Biochemist: The target is an NADPH-dependent FMN reductase-like domain-containing protein, and the binder is a 65-residue minibinder.

Target sequence: MKAFQSCLQRSIVMKATALVVSARKHGNCYDFAQFVLDNCKTQGIETELINFYDHTITPCQGCDYECIQRLDPHKAENAPCPIQDDVRMIWEKTWQSEILFLFVPNYGGTPPALWGAFSERSQAFFRQAPVEKLKKSVVSAVLLVSPHQSSGAPWALSFMGDEVKGMDRKVVGFEVINPPEFMDEYTFHPLIQDAEIQRRLLYVTEKTWHAAKKLNNQ

Starting binder: MSDKLFELSDYALDFAIENNISIEELLDDPSPEVVKMILEKYGDKYESEEEVVAAIEFAKEIFLD

In silico complex, binder last:
């Protein structure tokens, strides 16, 4: 009886969270995220999509720099960030997930500005991150680059690579989706309809939840 | 740190992006055909197909766990 109940508690349903960073709330990054999360659902994984542009994400305001002063590892707690917006809630939601997906467009060689605002604010919260839990979690990123492979795509790739490595999770996948060159006039074309793009998204997705299952003995 | 391997990894990734080749699949298992194409494109940078493969393996260490 107790062994049966313990077995059930150990088989807690995994959760996957997708962060969609695109200014187009229902554009290609959103479609990619939905496609990826739908595949996770077929595996019994609970899913949540967080669209950054549904939220208030304020860049650091340079308050009294108290969060910088609390980088000392000998202090018991961080002072809370005084900014009343959605950044803390979004970080906390990501910490509830064993699987994190990032869907990030390339905006002129960099991620969108809201990513920078979200990421830089993590300094106020990093001591609250459940580091031991995050070591059992995974992250994968999908970048959407311009139809003509802007000269900035490699820089956005390197920038997001560093960002992802800093998340205390196992980095499993890192894919770049590039519209076919001949589709210049179809920048807003629903790329999710392309069979090759679907195949690449599935490859990254399956690799990612496989790794999460392995880390969690499922 | 090998500055050369870091630079060579960028050339391989740029090639994949320019030619709509999956970065994820390149990092997992580069096909011999893609390795040859990279060497043909960047023959002034790479000394051999083995160096192309080494650069791809270095990129894998940079981006993946």
């Amino acid at each position: 009886m107790k062994a049966f109940q313990s077995c059930l508690q150990r088989s807690i349903v995994m959760k996957a969270t997708a962060l969609v960073v695109s200014a187009r709330k229902h554009g290609n990054c959103y479609d990619f995220a939905q496609f990826v999360l739908d595949n996770c659902k077929t595996q019994g994984i609970e899913t949540e999509l967080i669209n950054f542009y549904d939220h208030t994400i304020t860049p650091c305001q340079g308050c009294d720099y108290e969060c910088i002063q609390r980088l000392d590892p000998h202090k018991a707690e961080n002072a809370p960030c005084p900014i009343q917006d959605d950044v803390r809630m979004i970080w906390e939601k990501t910490w509830q997930s064993e699987i994190l997906f990032l869907f990030v467009p390339n905006y002129g060689g960099t991620p969108p500005a809201l990513w920078g605002a979200f990421s830089e604010r993590s300094q106020a919260f990093f001591r609250q991150a459940p580091v031991e839990k995050l070591k059992k979690s995974v992250v994968s990123a999908v970048l959407l680059v311009s139809p003509h492979q802007s000269s900035g795509a490699p820089w956005a790739l390197s920038f997001m690579g560093d960002e992802v490595k800093g998340m205390d999770r196992k980095v499993v996948g890192f894919e770049v989706i590039n519209p076919p060159e001949f589709m210049d006039e179809y920048t807003f074309h629903p790329l999710i309809q392309d069979a090759e793009i679907q195949r690449r998204l599935l490859y990254v997705t399956e690799k990612t939840w496989h790794a999460a299952k392995k880390l969690n003995n499922q | 740190m090998s500055d050369k391997l870091f630079e060579l990894s960028d050339y391989a990734l740029d090639f994949a992006i320019e030619n709509n080749i999956s970065i994820e699949e390149l990092l997992d298992d580069p096909s011999p055909e893609v390795v040859k194409m990279i060497l043909e494109k960047y023959g002034d940078k790479y000394e051999s197909e083995e160096e192309v493969v080494a650069a791809i393996e270095f990129a894998k260490e940079i981006f993946l766990d």

What does the site look like?

Structural biologist: It centres on a target strand running from Gly173 to Val176. One neighbouring helix presents Leu157 and Lys165, and another presents Arg199, Arg200, Tyr203 and Lys207. All the structures and binding outcomes here are predicted, not measured.

Biochemist: Take N20H/F63L. The binder's loop residue Asn20 hydrogen-bonds to target Arg200, while its Phe63, in helix 4, rests against target Leu157, Ser158, Gly161 and Phe174. Is the pair favourable for binding?

Structural biologist: Yes, it is predicted to be favourable, and this variant becomes the incumbent, the design that further edits build on. His20 trades Arg200 for target Asn178, lying against it and hydrogen-bonding to its backbone. Leu63 keeps the hydrophobic partners Leu157 and Phe174, and binder Ile17 gains packing with target Val176 and Asn178. The loop may be better seated, but neither edit can be credited alone.

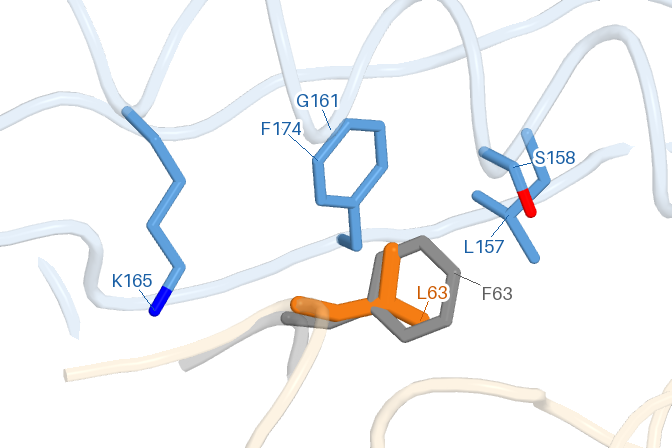
F63L beside target Leu157, Ser158, Gly161, Lys165 and Phe174, with the old side chain gray, the new one orange and target residues blue. Only one of the repeated predictions is pictured each time, with dashes for its possible hydrogen bonds; the text goes by what most predictions agree on, which may be fewer bonds.

Biochemist: Binder Glu61, in helix 4, hydrogen-bonds through its backbone to target Lys165. Is binding diminished in the E61V variant?

Structural biologist: Yes, predicted binding is greatly diminished, so the incumbent stays. Val61 only grazes Lys165, which now bonds to the backbone of binder Ile62 and releases that of Leu64. Binder Asp65 also loses its backbone pairing with target Val171. Since the original bond comes from the main chain, the effect is probably indirect, through a shift of the binder's tail.

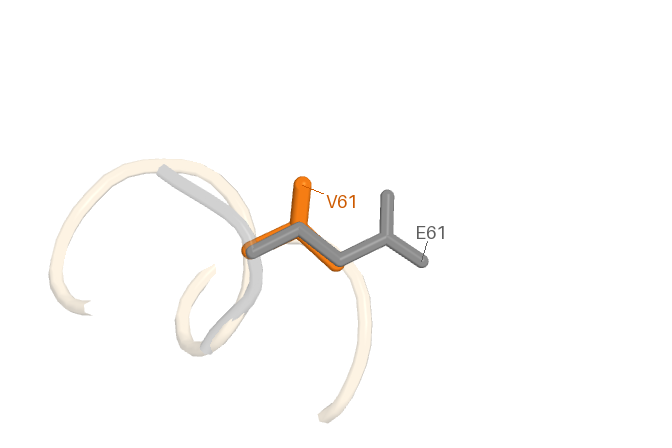
E61V, with no target residue near enough to be drawn.

Biochemist: In helix 2, binder Ile23 touches target Val176 and bonds through its backbone to Glu175. In the binder's tail, Leu64 lies against target Gly173 and Phe174, with its backbone bonded to Lys165. Would I23L/L64I strengthen the grip?

Structural biologist: No, the modelled grip is much weaker. The binder cannot be placed reliably, so there are no new contacts to read. These edits change branching while keeping size, which suggests that shape matters at one or both positions.

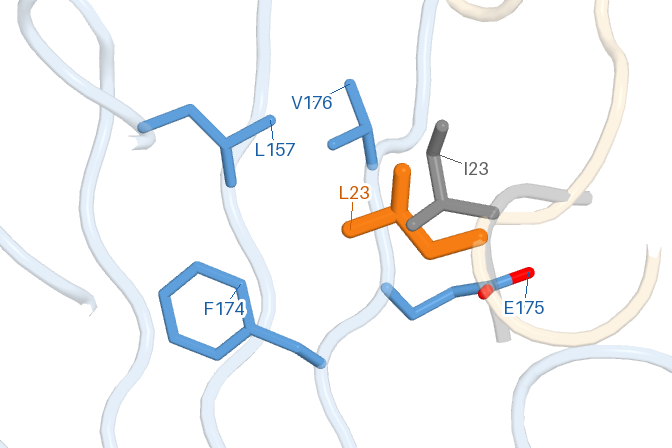
I23L with target Leu157, Phe174, Glu175 and Val176.

Biochemist: In the binder's loop, Ile21 just brushes target Arg200, while Ser22 sits against that arginine and hydrogen-bonds to target Glu175. What is the expected effect of I21E/S22G?

Structural biologist: It is expected to diminish binding sharply, and no dependable arrangement of the complex emerges. Glycine removes the serine hydroxyl and adds flexibility, while glutamate puts a charge in place of a hydrophobic group. Either could unsettle the loop.

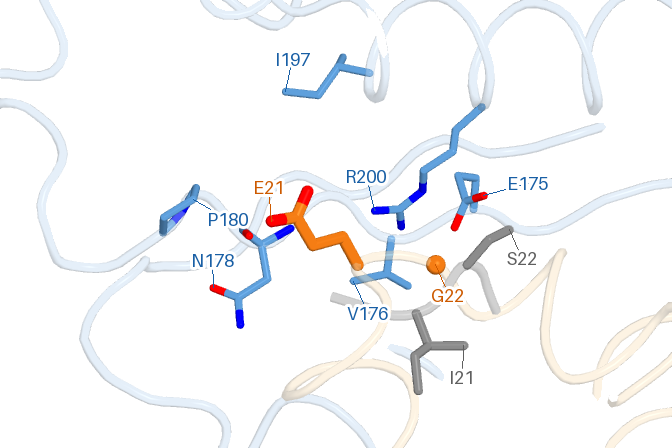
I21E/S22G laid onto the earlier design's pose, near target Glu175, Val176, Asn178 and Arg200.

Biochemist: Return to binder Glu61 and its backbone bond to target Lys165. True or false: compared with the incumbent, E61L changes binding very little.

Structural biologist: False; predicted binding deteriorates, though less than with valine. Leu61 hardly reaches Lys165, binder Ile62 picks up a backbone bond to it, and Leu64 and Asp65 lose the same bonds as before. Leucine suits a helix better than valine, which may soften the loss, but both appear to displace the tail.

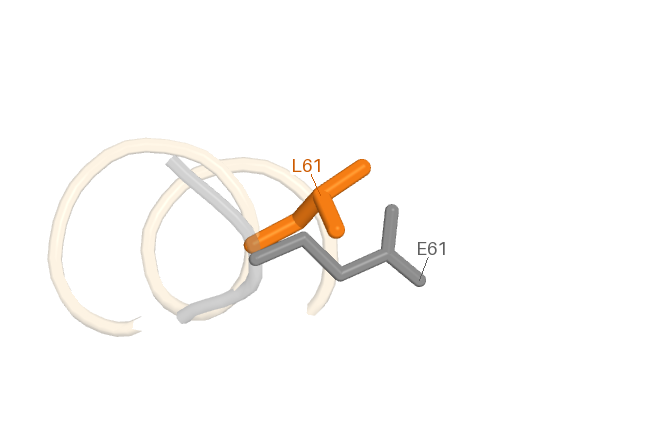
E61L, with no target residue close enough to show.

Biochemist: S22V alters only the binder serine that bonds to target Glu175 and touches Arg200. Is that a favourable change?

Structural biologist: No, it is predicted to be strongly unfavourable, leaving the binder's position uncertain. Valine is bulkier and has no hydroxyl to offer the Glu175 carboxylate. Losing that hydrogen bond is a plausible cause, and would fit the glycine-containing variant too.

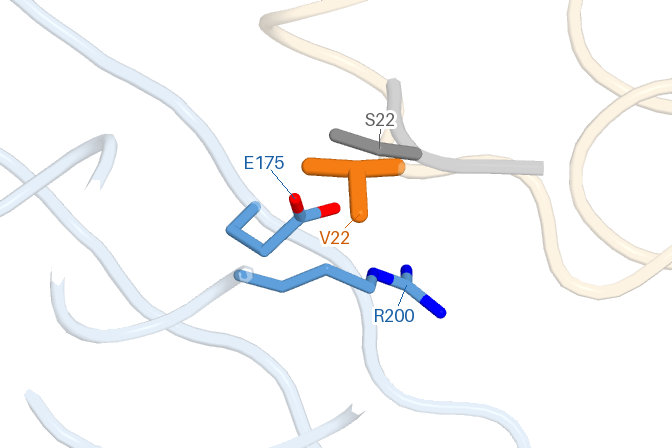
S22V laid onto the earlier design's pose, beside target Glu175 and Arg200.

Biochemist: Binder His20 lies against target Asn178 and bonds to its backbone. Does H20E diminish binding?

Structural biologist: Yes, computed binding drops steeply. Glu20 gives up Asn178 and bonds through its own backbone to target Arg200. Binder Ile17 loses its packing with Asn178 too, although binder Glu24 gains contact with target Glu175. A charged glutamate side chain cannot donate a hydrogen bond as histidine and the original asparagine can, which may be the difficulty.

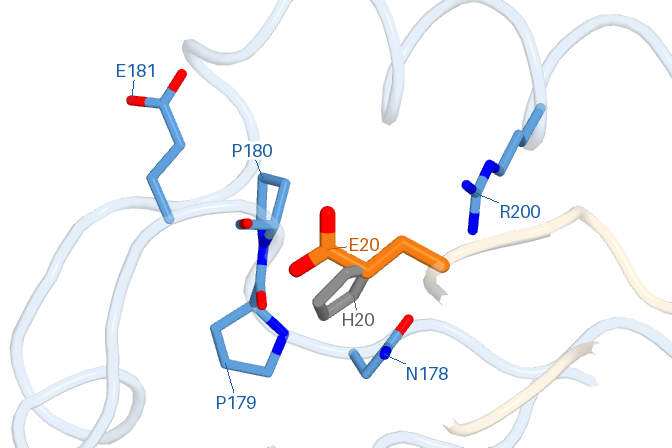
H20E with target Asn178, Pro179, Pro180, Glu181 and Arg200.

Biochemist: Binder Leu64 meets target Gly173 and Phe174 and offers its backbone to Lys165. Would L64P tighten the binder's hold?

Structural biologist: No, the predicted hold is far weaker, with no trustworthy placement on the target. Proline restricts the backbone and lacks leucine's reach, so it may spoil both the tail's path and its packing.

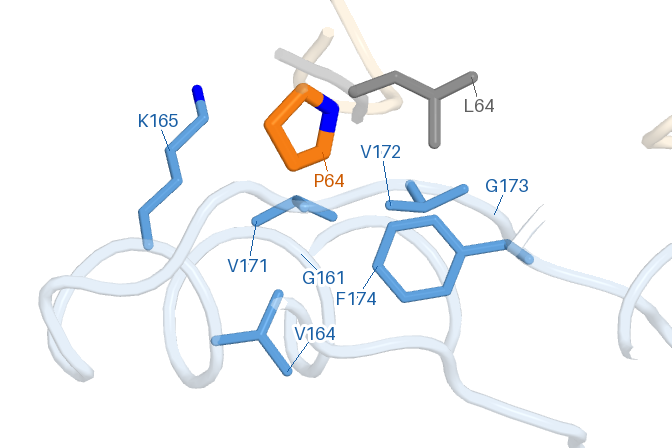
L64P among target Lys165, Val171, Val172, Gly173 and Phe174.

Biochemist: S22E/L64V replaces the binder serine beside target Glu175 and Arg200, and the leucine beside target Lys165, Gly173 and Phe174. In short, what effect is expected?

Structural biologist: Binding is expected to fall greatly, and the complex is too uncertain for contacts to be assigned. Glu22 could repel target Glu175, and Val64 could be too short to pack as leucine does. Their effects cannot be separated here.

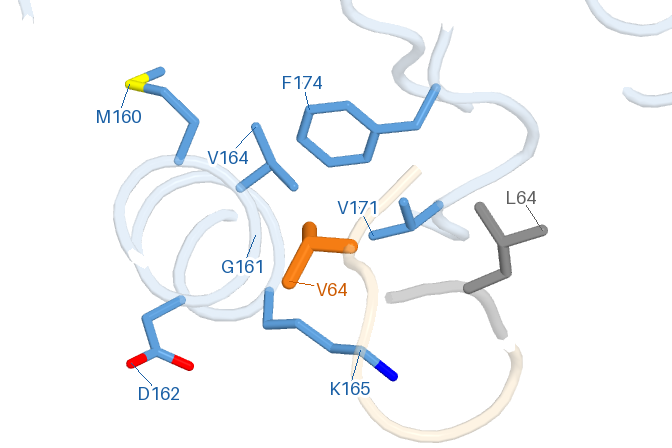
L64V laid onto the earlier design's pose, near target Gly161, Val164, Lys165, Val171 and Phe174.

Biochemist: Binder Glu24, in helix 2, touches target Gly173, Tyr203 and Val204, bonds to the backbone of Phe174 and forms a salt bridge with Lys207. True or false: E24D makes little difference to binding.

Structural biologist: False; predicted binding improves greatly, and E24D joins the incumbent. Asp24 keeps that packing, the salt bridge and the side-chain bond to the Phe174 backbone, though the bond between their two backbones is absent in this model. It adds packing with target Phe174 and Glu175, and binder Asp28 regains contact with target Tyr203. The same charge on a side chain one carbon shorter probably lets helix 2 sit more snugly against the strand.

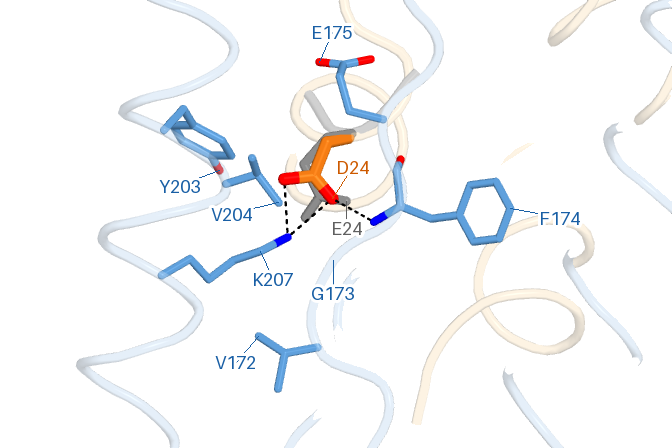
E24D with target Gly173, Phe174, Glu175, Tyr203, Val204 and Lys207.

Biochemist: In this incumbent, binder Leu64 touches target Gly173 and retains its backbone bond to Lys165. Is L64A favourable?

Structural biologist: No, it is computed to be highly unfavourable. Ala64 only skims target Lys165 and Val171, and binder Asp65 loses its salt bridge to the former and its hydrogen bonds to the latter. Leucine seems to hold the tail in position for its neighbour, consistent with the losses in variants carrying isoleucine, proline or valine here.

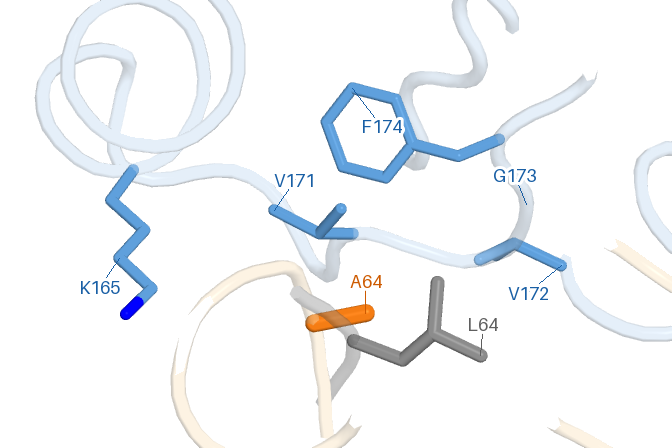
L64A beside target Lys165, Val171, Val172, Gly173 and Phe174.

Biochemist: Binder Ile23 contacts target Val176, with its backbone bonded to Glu175. Is binding diminished in the I23V variant?

Structural biologist: No; predicted binding is enhanced, and this becomes the incumbent. Val23 preserves both interactions, and binder Leu13 gains contact with target Ala153. Trimming a carbon while keeping isoleucine's branch near the backbone, which leucine lacks, may let helix 1 settle closer. The contacts at position 23 alone do not explain the gain.

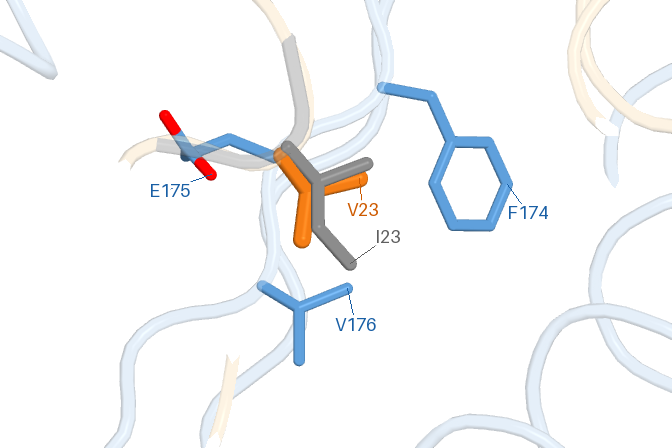
I23V with target Phe174, Glu175 and Val176.

Biochemist: Binder Ile17, in helix 1, touches target Gly152, Ala153, Val176 and Asn178, bonding to the last through its backbone. Binder Asp24 sits between the target's strand and Tyr203, engaging Phe174 and Lys207. Would I17H/D24Y strengthen the grip?

Structural biologist: No, it weakens the modelled grip severely. His17 hydrogen-bonds to Asn178 and reaches target Ser151, but abandons Gly152, Ala153 and Val176, while binder His20 loses hold of Asn178. Tyr24 packs broadly and bonds to target Val172 and Glu175, yet forfeits the salt bridge and the bonds to Phe174. The new contacts apparently cannot replace the old ones, though either edit could be responsible.

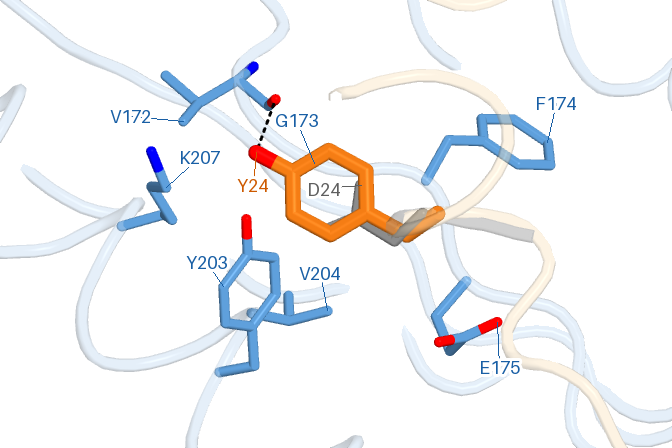
D24Y among target Val172, Phe174, Glu175, Tyr203 and Lys207.

Biochemist: Binder Ile62, in helix 4, now leans on target Leu157 and bonds through its backbone to Lys165. What is expected of I62Y?

Structural biologist: It is expected to diminish binding. Tyr62 makes only glancing contact with target Ser158 and Lys165. Binder Leu13, Ile17 and Leu64 also lose packing with target Ala153, Gly152 and Phe174, respectively. The ring may be too large for this spot, nudging the binder out of place.

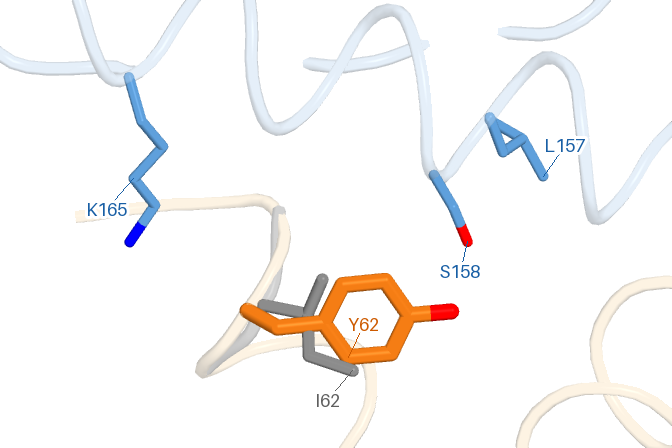
I62Y with target Leu157, Ser158 and Lys165.

Biochemist: Binder Asp65 forms a salt bridge with target Lys165, touches Lys170 and Val171, and hydrogen-bonds to the Val171 backbone. True or false: D65I leaves binding much as it is.

Structural biologist: False; computed binding deteriorates. Ile65 retains only a faint contact with Lys165, and binder Leu64 loses its bond to that lysine and its packing with target Phe174. Isoleucine offers neither charge nor side-chain hydrogen bonds, so the tail probably loosens.

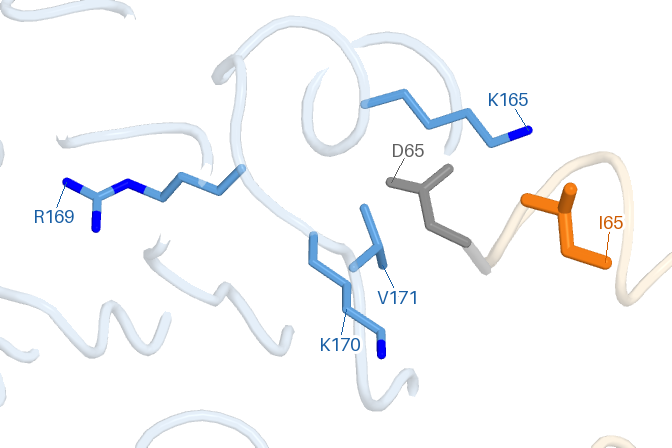
D65I beside target Lys165, Arg169, Lys170 and Val171.

Biochemist: Which design is best overall?

Structural biologist: The one carrying N20H/I23V/E24D/F63L. It is predicted to bind far better than the starting binder, and its interface is modelled with confidence.

Final sequence: MSDKLFELSDYALDFAIENHISVDELLDDPSPEVVKMILEKYGDKYESEEEVVAAIEFAKEILLD

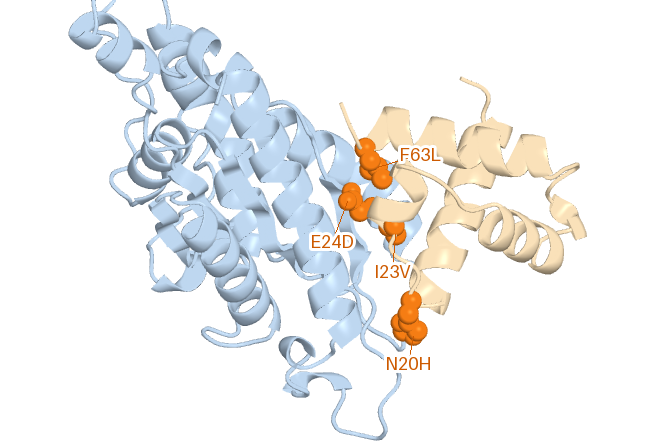
The whole final complex, with the target pale blue, the binder pale orange and the side chains that differ from the start as orange spheres.

Biochemist: What does this target want from a binder?

Structural biologist: The predictions favour a close fit along the target's strand. That means aspartate at binder position 24 to reach the target's Phe174 backbone and Lys207, a compact valine at 23 against Val176, and serine at 22 to bond with Glu175. Histidine at binder position 20 suits target Asn178, while binder Glu25 and Asp28 pair with target Arg199 and Lys207.

Hydrophobic binder residues, including Leu13, Ile17, Ile62 and Leu63, cover the target patch around Ala153, Leu157 and Phe174. At the binder's end, the predictions favour keeping Glu61, Leu64 and Asp65, which appear to secure the tail to target Lys165 and Val171. They argue against valine or leucine at binder position 61, isoleucine at 65, glutamate at 20, valine at 22, tyrosine at 62, and alanine or proline at 64.